# Reshaping an antibody Fv against glyoxalase domain-containing protein 5

The starting design was an antibody Fv that sat across a largely helical face of glyoxalase domain-containing protein 5. All structures and binding outcomes here came from computational prediction, not measurement.

Target sequence: MTVKSIKDTTAFYSKILGMEVTTFKGDRKALCFGEQKFNLHEVGKEFEPKASHPVPGSLDICLITEAPLDEVIARLKACDVPIEEGPVPRTGATGPIMSIYFRDPDRNLIEVSNYISS

Starting Fv: VH: EVQLVESGGGLVQPGGSLRLSCAASGFTFNFLWMVWVRQAPGKGLEWVAFIKSFNNKKYYADTMKGRFTISRDNSKNTLYLQMNSLRAEDTAVYYCTRVSYKNDLLDVWGQGTLVTVSS VL: DIQMTQSPSSLSASVGDRVTITCSASSSVDYLYWYQQKPGKSPKPWIYRTSNLQSGVPSRFSGSGSGTDFTLTISSLQPEDFATYYCQHDDDTSYTFGQGTKVEIK

Modelled complex:
Amino acid sequence: MTVKSIKDTTAFYSKILGMEVTTFKGDRKALCFGEQKFNLHEVGKEFEPKASHPVPGSLDICLITEAPLDEVIARLKACDVPIEEGPVPRTGATGPIMSIYFRDPDRNLIEVSNYISS
Amino acid sequence: EVQLVESGGGLVQPGGSLRLSCAASGFTFNFLWMVWVRQAPGKGLEWVAFIKSFNNKKYYADTMKGRFTISRDNSKNTLYLQMNSLRAEDTAVYYCTRVSYKNDLLDVWGQGTLVTVSS
Amino acid sequence: DIQMTQSPSSLSASVGDRVTITCSASSSVDYLYWYQQKPGKSPKPWIYRTSNLQSGVPSRFSGSGSGTDFTLTISSLQPEDFATYYCQHDDDTSYTFGQGTKVEIK
């Protein structure tokens, strides 16, 4: 993930989604969530290997969270981050989901979802 | 309406222990990151400890590591600082402060509680 | 850890003077924060993200800088501005304050 400001990105995802910030290889940052992570590159200071087109704001990502969507919505509102769509039902990988859509500091499209019990 | 009120300061002997509390009101406590900052008499501000909101991840200044423990109880809207193995250089006013959710400024501070470590 | 060094440690100035306080970081930082503290009082939030005035801070205050060098400027010093000013930086895991600059009347 290429970003304009690592500090703004790590603060955003830590506050909204509770992602953990980790440091690797001395000074490189990642956002960890469950068993997955985003490796962060600051635009113009990318390290190798990197994306072929390291452009801030190019991502469209869906994330599943255990946090209730009502709490995520409340956190977004506290940060003055508008919800662009949702809550709306969608089809997830293993069943129906409820989703909300918003933008991160680089204007990446972020979908956050809970699985719906049948 | 937003308030932070520290308590639990006092006189303690070197090697002793003390637990500070910070009562929060007027905001959604469990969303906000919380910080302890201290100030020795006639000295500047010194960061002590920091706790995040979502996962309660904890961070300490190197000089406090292993002796101090930050914690929070979101059901009681209370931040804590457990101080063990106290030394004379820990004598200070201890402030509780919060990280502004929008701009990361330490925007609300308590009045502080004095800790004196002396024989 | 980043070290924050303020200059000067103290200064004396007259009402109406232009006052400049500097804060130097040991390595590049994204944003700098400033606090005002009067004797016997808690610190007050003053400037956030380098240049933005907190609500209620008079427009005679300004903040600027980037990289390692930052300034707080008071364009025309007023009697209520005599205080100690602290710069502050934070990252993902830590907070660091400058040692403070005391602004006195003379």
């Amino acid at each position: 993930m290429t970003v304009k400001s690592i500090k703004d990105t790590t603060a955003f995802y830590s506050k909204i989604l509770g992602m953990e910030v980790t440091t690797f290889k001395g000074d490189r940052k990642a956002l960890c969530f469950g068993e997955q992570k985003f490796n962060l590159h600051e635009v113009g200071k990318e390290f190798e290997p990197k994306a072929s087109h390291p452009v801030p704001g190019s991502l469209d990502i869906c994330l599943i969270t255990e946090a209730p969507l009502d709490e995520v919505i409340a956190r977004l509102k506290a940060c003055d981050v508008p919800i662009e769509e949702g809550p709306v039902p969608r089809t997830g990988a293993t069943g129906p989901i409820m989703s909300i859509y918003f933008r991160d500091p680089d204007r990446n499209l972020i979908e956050v979802s809970n699985y719906i019990s049948s | 309406e937003v308030q932070l009120v520290e308590s639990g300061g006092g006189l303690v002997q070197p090697g002793g222990s003390l637990r500070l509390s910070c009562a929060a009101s007027g905001f959604t406590f469990n969303f906000l990151w919380m910080v302890w900052v201290r100030q020795a008499p006639g000295k500047g501000l010194e960061w002590v400890a920091f706790i995040k909101s979502f996962n309660n991840k904890k961070y300490y200044a190197d000089t406090m590591k292993g002796r101090f423990t930050i914690s929070r109880d979101n059901s009681k809207n209370t931040l804590y600082l457990q101080m063990n193995s106290l030394r004379a250089e820990d004598t200070a006013v201890y402030y509780c402060t919060r990280v502004s959710y929008k701009n990361d400024l330490l925007d609300v501070w308590g009045q502080g509680t004095l800790v004196t470590v002396s024989s | 850890d980043i070290q924050m060094t303020q200059s000067p440690s103290s200064l004396s100035a007259s009402v109406g003077d232009r006052v400049t306080i500097t804060c130097s970081a040991s390595s590049s930082v994204d944003y700098l924060y400033w606090y005002q503290q009067k004797p016997g009082k808690s610190p007050k939030p003053w400037i956030y993200r380098t240049s933005n005035l907190q609500s209620g801070v008079p427009s005679r205050f300004s903040g600027s800088g980037s990289g390692t060098d930052f300034t707080l400027t008071i364009s025309s010093l007023q009697p209520e501005d005599f205080a100690t000013y602290y710069c502050q930086h934070d990252d993902d895991t830590s907070y660091t304050f400058g040692q403070g600059t005391k602004v006195e009347i003379k």

Numbering is sequential along each chain. Antibody residues are marked VH or VL, and unmarked residues belong to the target.

VH Phe31 lay against the helix bearing Ala74, Arg75 and Ala78, while VH Phe54 covered Ile16, Leu17, Gly18 and Arg75. VH Trp33 and VH Tyr101 both touched Lys15. Salt bridges joined VH to Lys15, Glu20 and Asp80, and VL to Lys7, Asp8 and Lys29.

## VH F54W and VL D90W

With VH F54W and VL D90W, predicted binding was stronger. In CDR-H2, the tryptophan kept the phenylalanine's contacts and also reached Ala67. In CDR-L3, VL Trp90 gave up a salt bridge to Lys7 but retained the backbone hydrogen bond and packed against Lys7 and Ala11. Broader nonpolar coverage probably helped, though neither swap was tested alone. This variant became the running best.

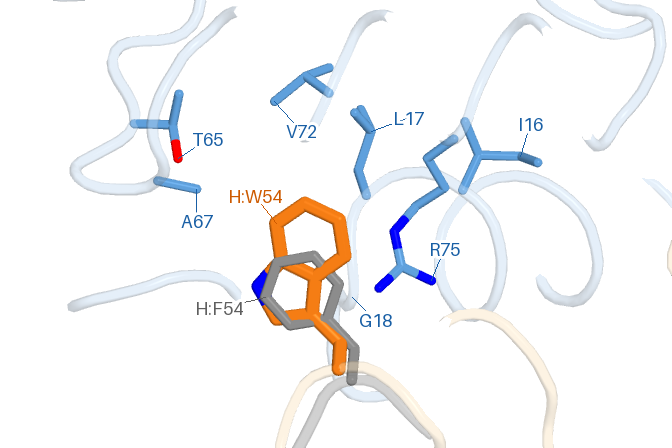
VH F54W near target Ile16, Leu17, Gly18, Ala67 and Arg75, with the old side chain gray, the new one orange and target residues blue. Each close-up shows one of several predicted models, with close polar atoms joined by dashes; the text counts only contacts that most of the models share.

## VH K102R and VH D104M

The CDR-H3 swaps VH K102R and VH D104M made predicted binding far weaker. The arginine still touched Asp80 but lacked the lysine's salt bridge. The methionine lay against Ala11 and Lys15, and VL Trp90 lost its contact with Ala11. Leaving Lys15 without an acidic partner may have contributed, and the pair was dropped.

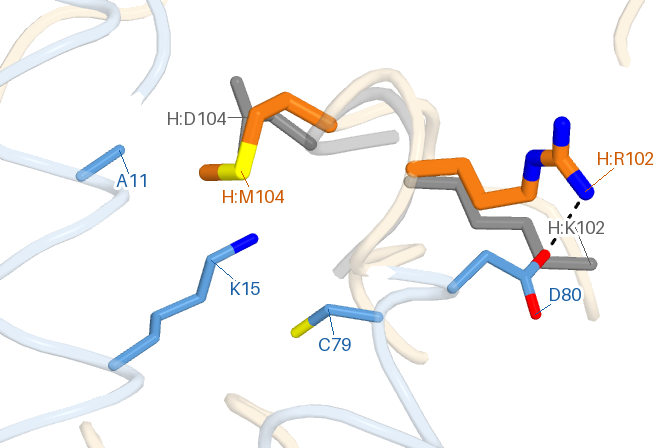
VH K102R and VH D104M with target Ala11, Lys15, Cys79 and Asp80.

## VH L32P and VL T93Y

Predicted binding grew stronger with VH L32P and VL T93Y. Neither original residue had a steady hold on the target, nor did the proline, so any effect it had in CDR-H1 was presumably indirect. VL Tyr93 reached a target strand, hydrogen bonding to Thr23 and the backbone of Val21. VH Tyr101 also gained hydrogen bonds to Lys15 and Arg75. Both swaps entered the running best.

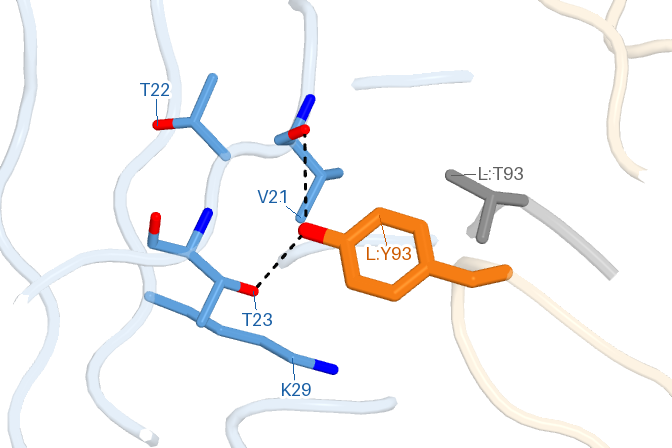
VL T93Y beside target Val21, Thr22, Thr23 and Lys29.

## VH W54Y and VH Y101I

VH W54Y with VH Y101I left predicted binding about the same. VH Tyr54 covered the same patch as the tryptophan, though without its hydrogen bond to the Lys15 backbone. VH Ile101 kept Ala78 and Cys79 but let go of Arg75. New hydrogen bonds from VH Asn55 to the backbone of Gly18 and Met19 may have compensated. The running best stood.

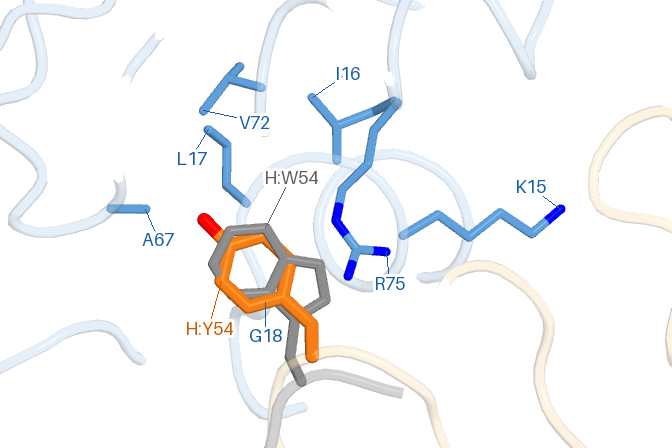
VH W54Y among target Lys15, Ile16, Leu17, Gly18, Ala67 and Arg75.

## VL Y31K and VL Y93I

The variant carrying VL Y31K and VL Y93I had weaker predicted binding. In CDR-L1, the lysine replaced the tyrosine's hydrogen bond to Asp8 with a salt bridge, while the isoleucine lost hold of Val21 and Thr23. Exposed charge pairs often yield little, because both partners are already well hydrated. Neither swap was kept.

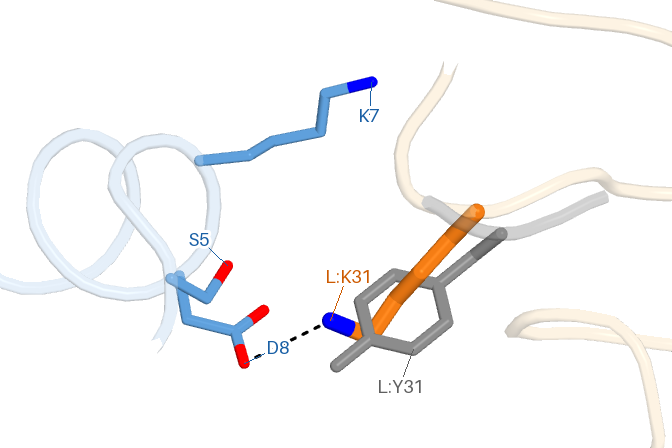
VL Y31K near target Ser5, Lys7 and Asp8.

## VL Y31K and VL Y93R

Pairing VL Y31K with VL Y93R also gave weaker predicted binding. The lysine again bridged to Asp8, the arginine found no lasting partner, and VL Asp92 lost a hydrogen bond to Thr10. The shared lysine was a suspect, but both variants also removed VL Tyr93. The running best was unchanged.

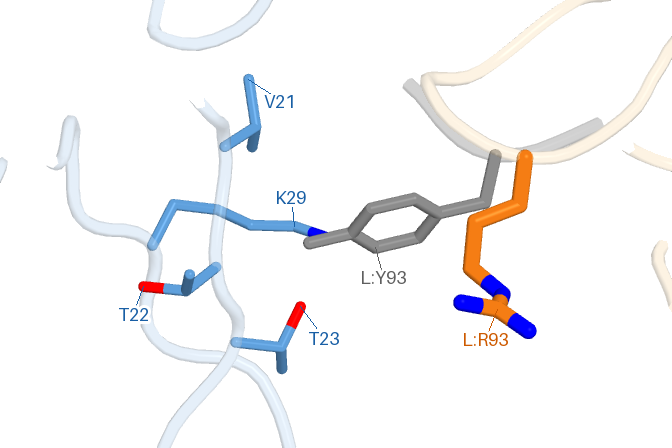
VL Y93R beside target Val21, Thr22, Thr23 and Lys29.

## VH W54K and VL D92A

Predicted binding was far weaker after VH W54K and VL D92A, and the model could not place the Fv reliably. The swaps removed the ring covering Ile16 through Gly18 and the carboxylate paired with Lys29. A lysine would plausibly be unwelcome on a nonpolar patch beside Arg75, but no new contacts could be trusted. The variant was discarded.

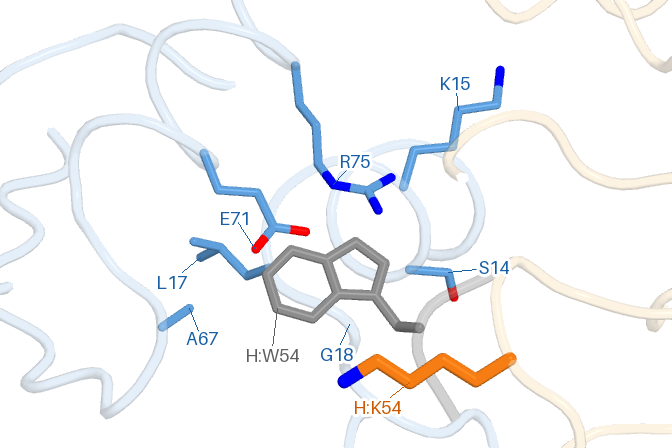
VH W54K, laid onto the earlier design's pose, near target Leu17, Gly18, Ala67 and Arg75.

## VH V99D and VL Y93M

VH V99D and VL Y93M together produced stronger predicted binding. Where the CDR-H3 valine had made no steady contact, the aspartate formed a salt bridge with Lys15. VH Trp33 regained packing on Ser14 and Lys15, and the hydrogen bond from VH Trp54 moved to the Ile16 backbone. VL Met93 made no regular contact, so the tyrosine's hydrogen bonds were dispensable here and the aspartate was the likelier source of the gain. This became the running best.

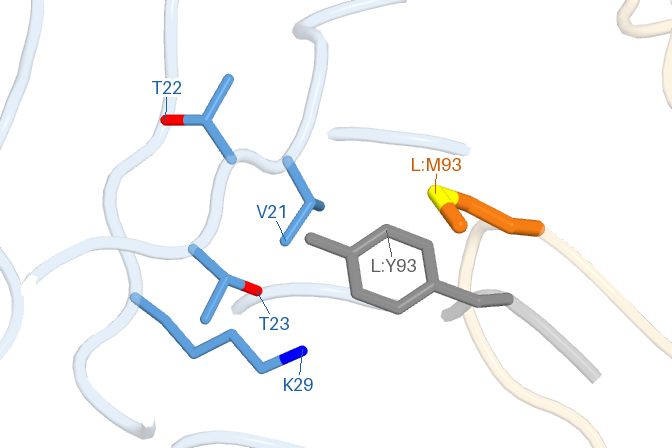
VL Y93M beside target Val21, Thr22, Thr23 and Lys29.

## VH Y101F and VL Y31R

Far weaker predicted binding followed VH Y101F and VL Y31R. VH Tyr101 now nestled among Ala11, Phe12, Lys15, Ile16 and Cys79, whereas the phenylalanine, lacking only the hydroxyl, held just Lys15 and Cys79. VL Arg31 bridged to Asp8 and hydrogen bonded to Ser5, but no longer packed on Asp8. Either swap could have been responsible, and both tyrosines stayed.

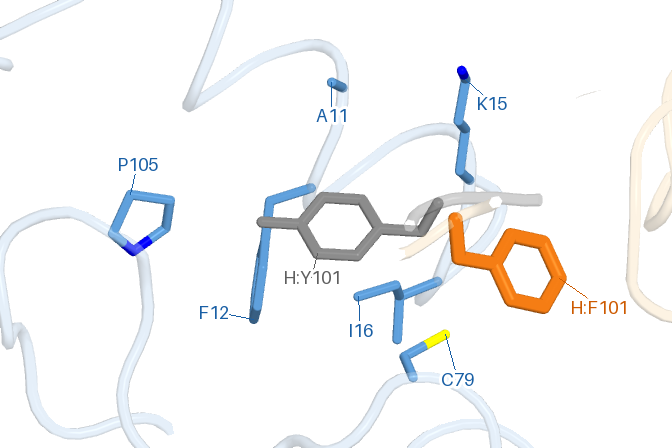
VH Y101F among target Ala11, Phe12, Lys15, Ile16 and Cys79.

## VH D99E and VL D91E

Lengthening two acids, through VH D99E and VL D91E, left predicted binding far weaker. VH Glu99 still paired with Lys15, and VL Glu91 turned a glancing contact with Lys7 into a salt bridge. However, VH Trp33 slipped off Ser14 and VH Tyr101 off Ala11, suggesting that the extra length disturbed nearby packing. The pair was rejected.

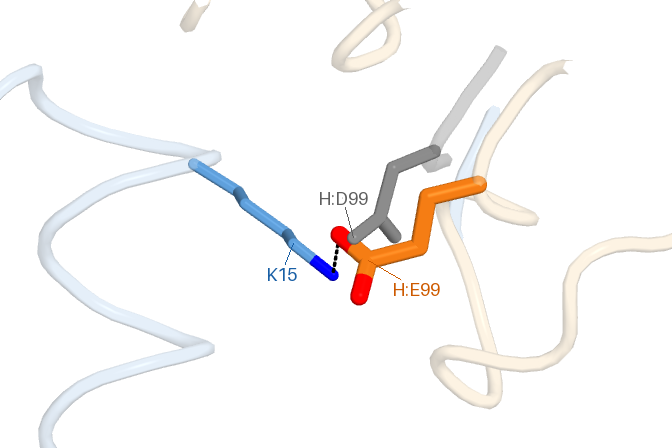
VH D99E with target Lys15.

## VH D99E and VL W90D

Combining VH D99E with VL W90D likewise made predicted binding far weaker. VL Asp90 restored the original salt bridge to Lys7 at the expense of packing on Lys7, Ala11 and Lys15. The same slippage from Ser14 and Ala11 recurred, implicating the shared glutamate, although losing the tryptophan probably mattered too. Neither swap was carried forward.

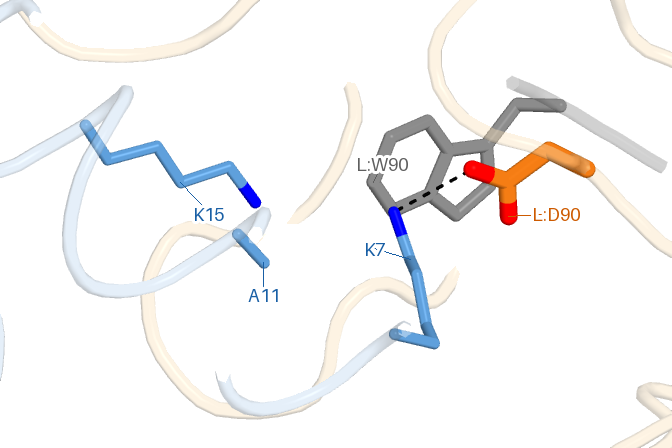
VL W90D against target Lys7, Ala11 and Lys15.

## VH S53E and VH Y101L

For VH S53E with VH Y101L, predicted binding was much weaker. The glutamate only grazed Arg75, as the serine had, and formed no salt bridge. The leucine kept Lys15 and Cys79 but lost Ala11, Phe12 and Ile16, perhaps being too short to span them. The running best remained.

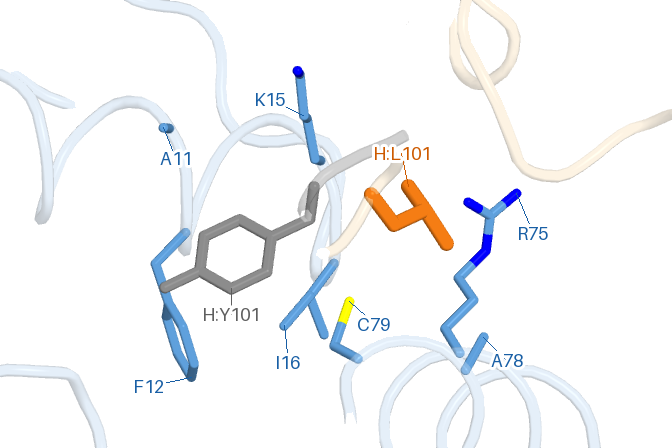
VH Y101L among target Ala11, Phe12, Lys15, Ile16 and Cys79.

## VH Y101L and VH D104E

VH Y101L alongside VH D104E again gave far weaker predicted binding. The leucine shed the same contacts. The glutamate leaned on Lys15, which the aspartate had only brushed, without forming a salt bridge. Farther away, the bridges to Glu20 and Lys29 disappeared. Both swaps were set aside.

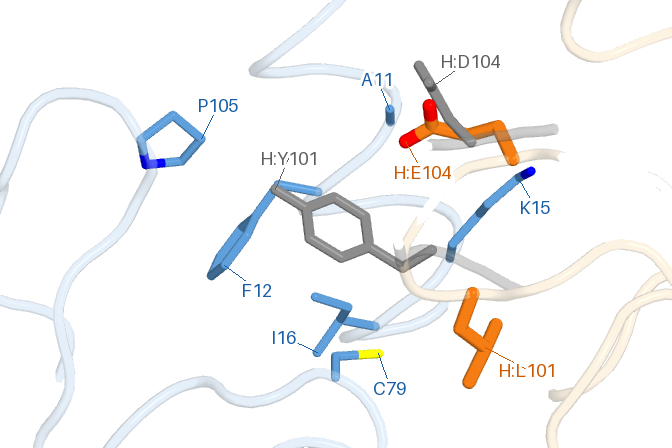
VH Y101L and VH D104E with target Ala11, Phe12, Lys15, Ile16 and Cys79.

## VH S100I and VL D92E

Predicted binding was essentially unchanged by VH S100I and VL D92E. The serine had skimmed Lys15, while the isoleucine packed on Ala78. VL Glu92 stayed on Val21 but traded the Lys29 salt bridge for a hydrogen bond to Ser14. Gains and losses may have balanced, and the running best stood.

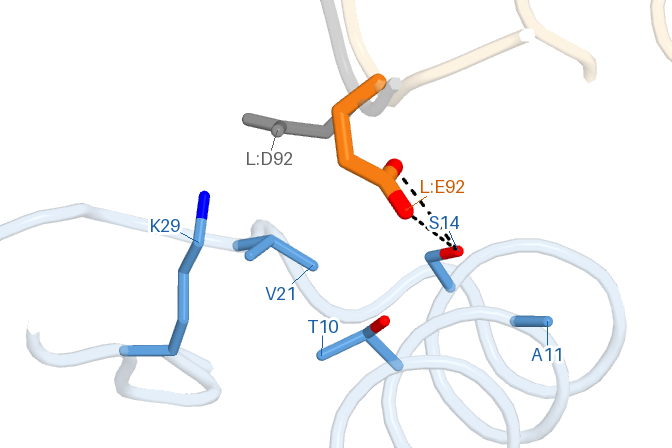
VL D92E near target Ser14, Val21 and Lys29.

## VH Y59T and VH D104L

With VH Y59T and VH D104L, predicted binding stayed about level. The threonine lost the tyrosine's hydrogen bond to Glu20, and the leucine settled against Ala11. An acid at VH position 104 seemed unnecessary here, possibly because VH Asp99 now paired with Lys15. The swaps were not adopted.

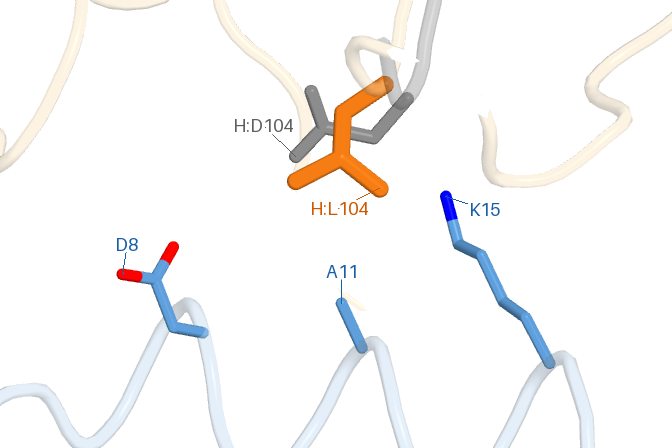
VH D104L near target Asp8, Ala11 and Lys15.

## VH W33F and VL D92Q

VH W33F and VL D92Q resulted in weaker predicted binding. The smaller ring kept Lys15 but lost Ser14, and VH Tyr101 withdrew from Ala11, Phe12 and Ile16. VL Gln92 exchanged the Lys29 salt bridge for hydrogen bonds to Ser14 and the Thr10 backbone. Since VL D92E had lost that bridge without evident cost, the phenylalanine was the more likely cause. The running best held.

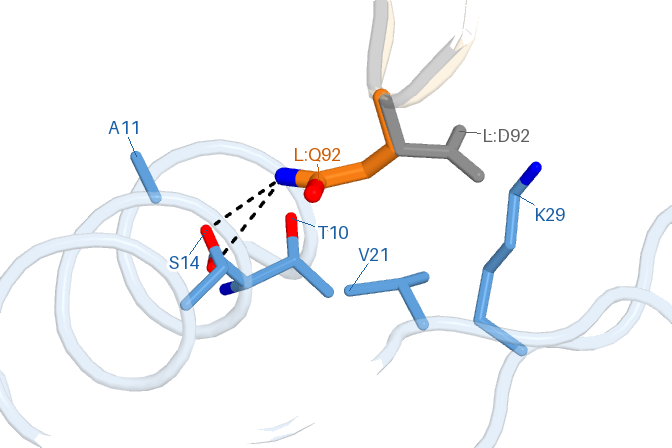
VL D92Q near target Thr10, Ser14, Val21 and Lys29.

## The final design

The best design overall carried VH L32P, F54W and V99D with VL D90W and T93M. Its predicted binding was far stronger than the starting design's, and its interface was modelled with confidence.

Final Fv: VH: EVQLVESGGGLVQPGGSLRLSCAASGFTFNFPWMVWVRQAPGKGLEWVAFIKSWNNKKYYADTMKGRFTISRDNSKNTLYLQMNSLRAEDTAVYYCTRDSYKNDLLDVWGQGTLVTVSS VL: DIQMTQSPSSLSASVGDRVTITCSASSSVDYLYWYQQKPGKSPKPWIYRTSNLQSGVPSRFSGSGSGTDFTLTISSLQPEDFATYYCQHWDDMSYTFGQGTKVEIK

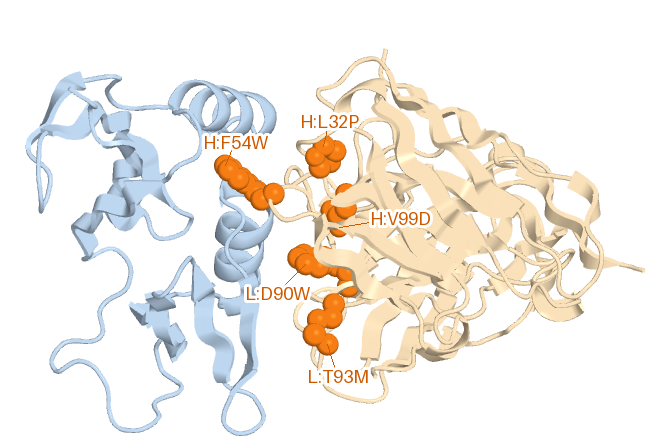
The final complex, with the target pale blue, the binder pale orange and side chains that differ from the start as orange spheres.

## What this target wants from a binder

Because the swaps came in pairs, preferences at single positions remain inferences. The predictions favored a short acid at VH position 99 paired with Lys15, surrounded by aromatics: VH Trp33 over Ser14, VL Trp90 across Lys7 and Ala11, and VH Tyr101 reaching Phe12 and Ile16. Isoleucine at VH position 101 was tolerated only in an earlier background, before that tyrosine shifted. The patch from Ile16 to Gly18 suited a large ring at VH position 54, either tryptophan or tyrosine.

Around this core, the favored design kept VH Phe31 on the Arg75 helix, VL Tyr31 at Asp8, VH Lys102 at Asp80, and VH Lys52 and VH Lys57 at Glu20. VL position 93 needed no direct contact.

The predictions disfavored variants that lengthened VH Asp99, shrank VH Trp33, or put charged residues in place of the rings at VH position 54 and VL positions 31 and 90. A new salt bridge seldom appeared to make up for lost aromatic packing.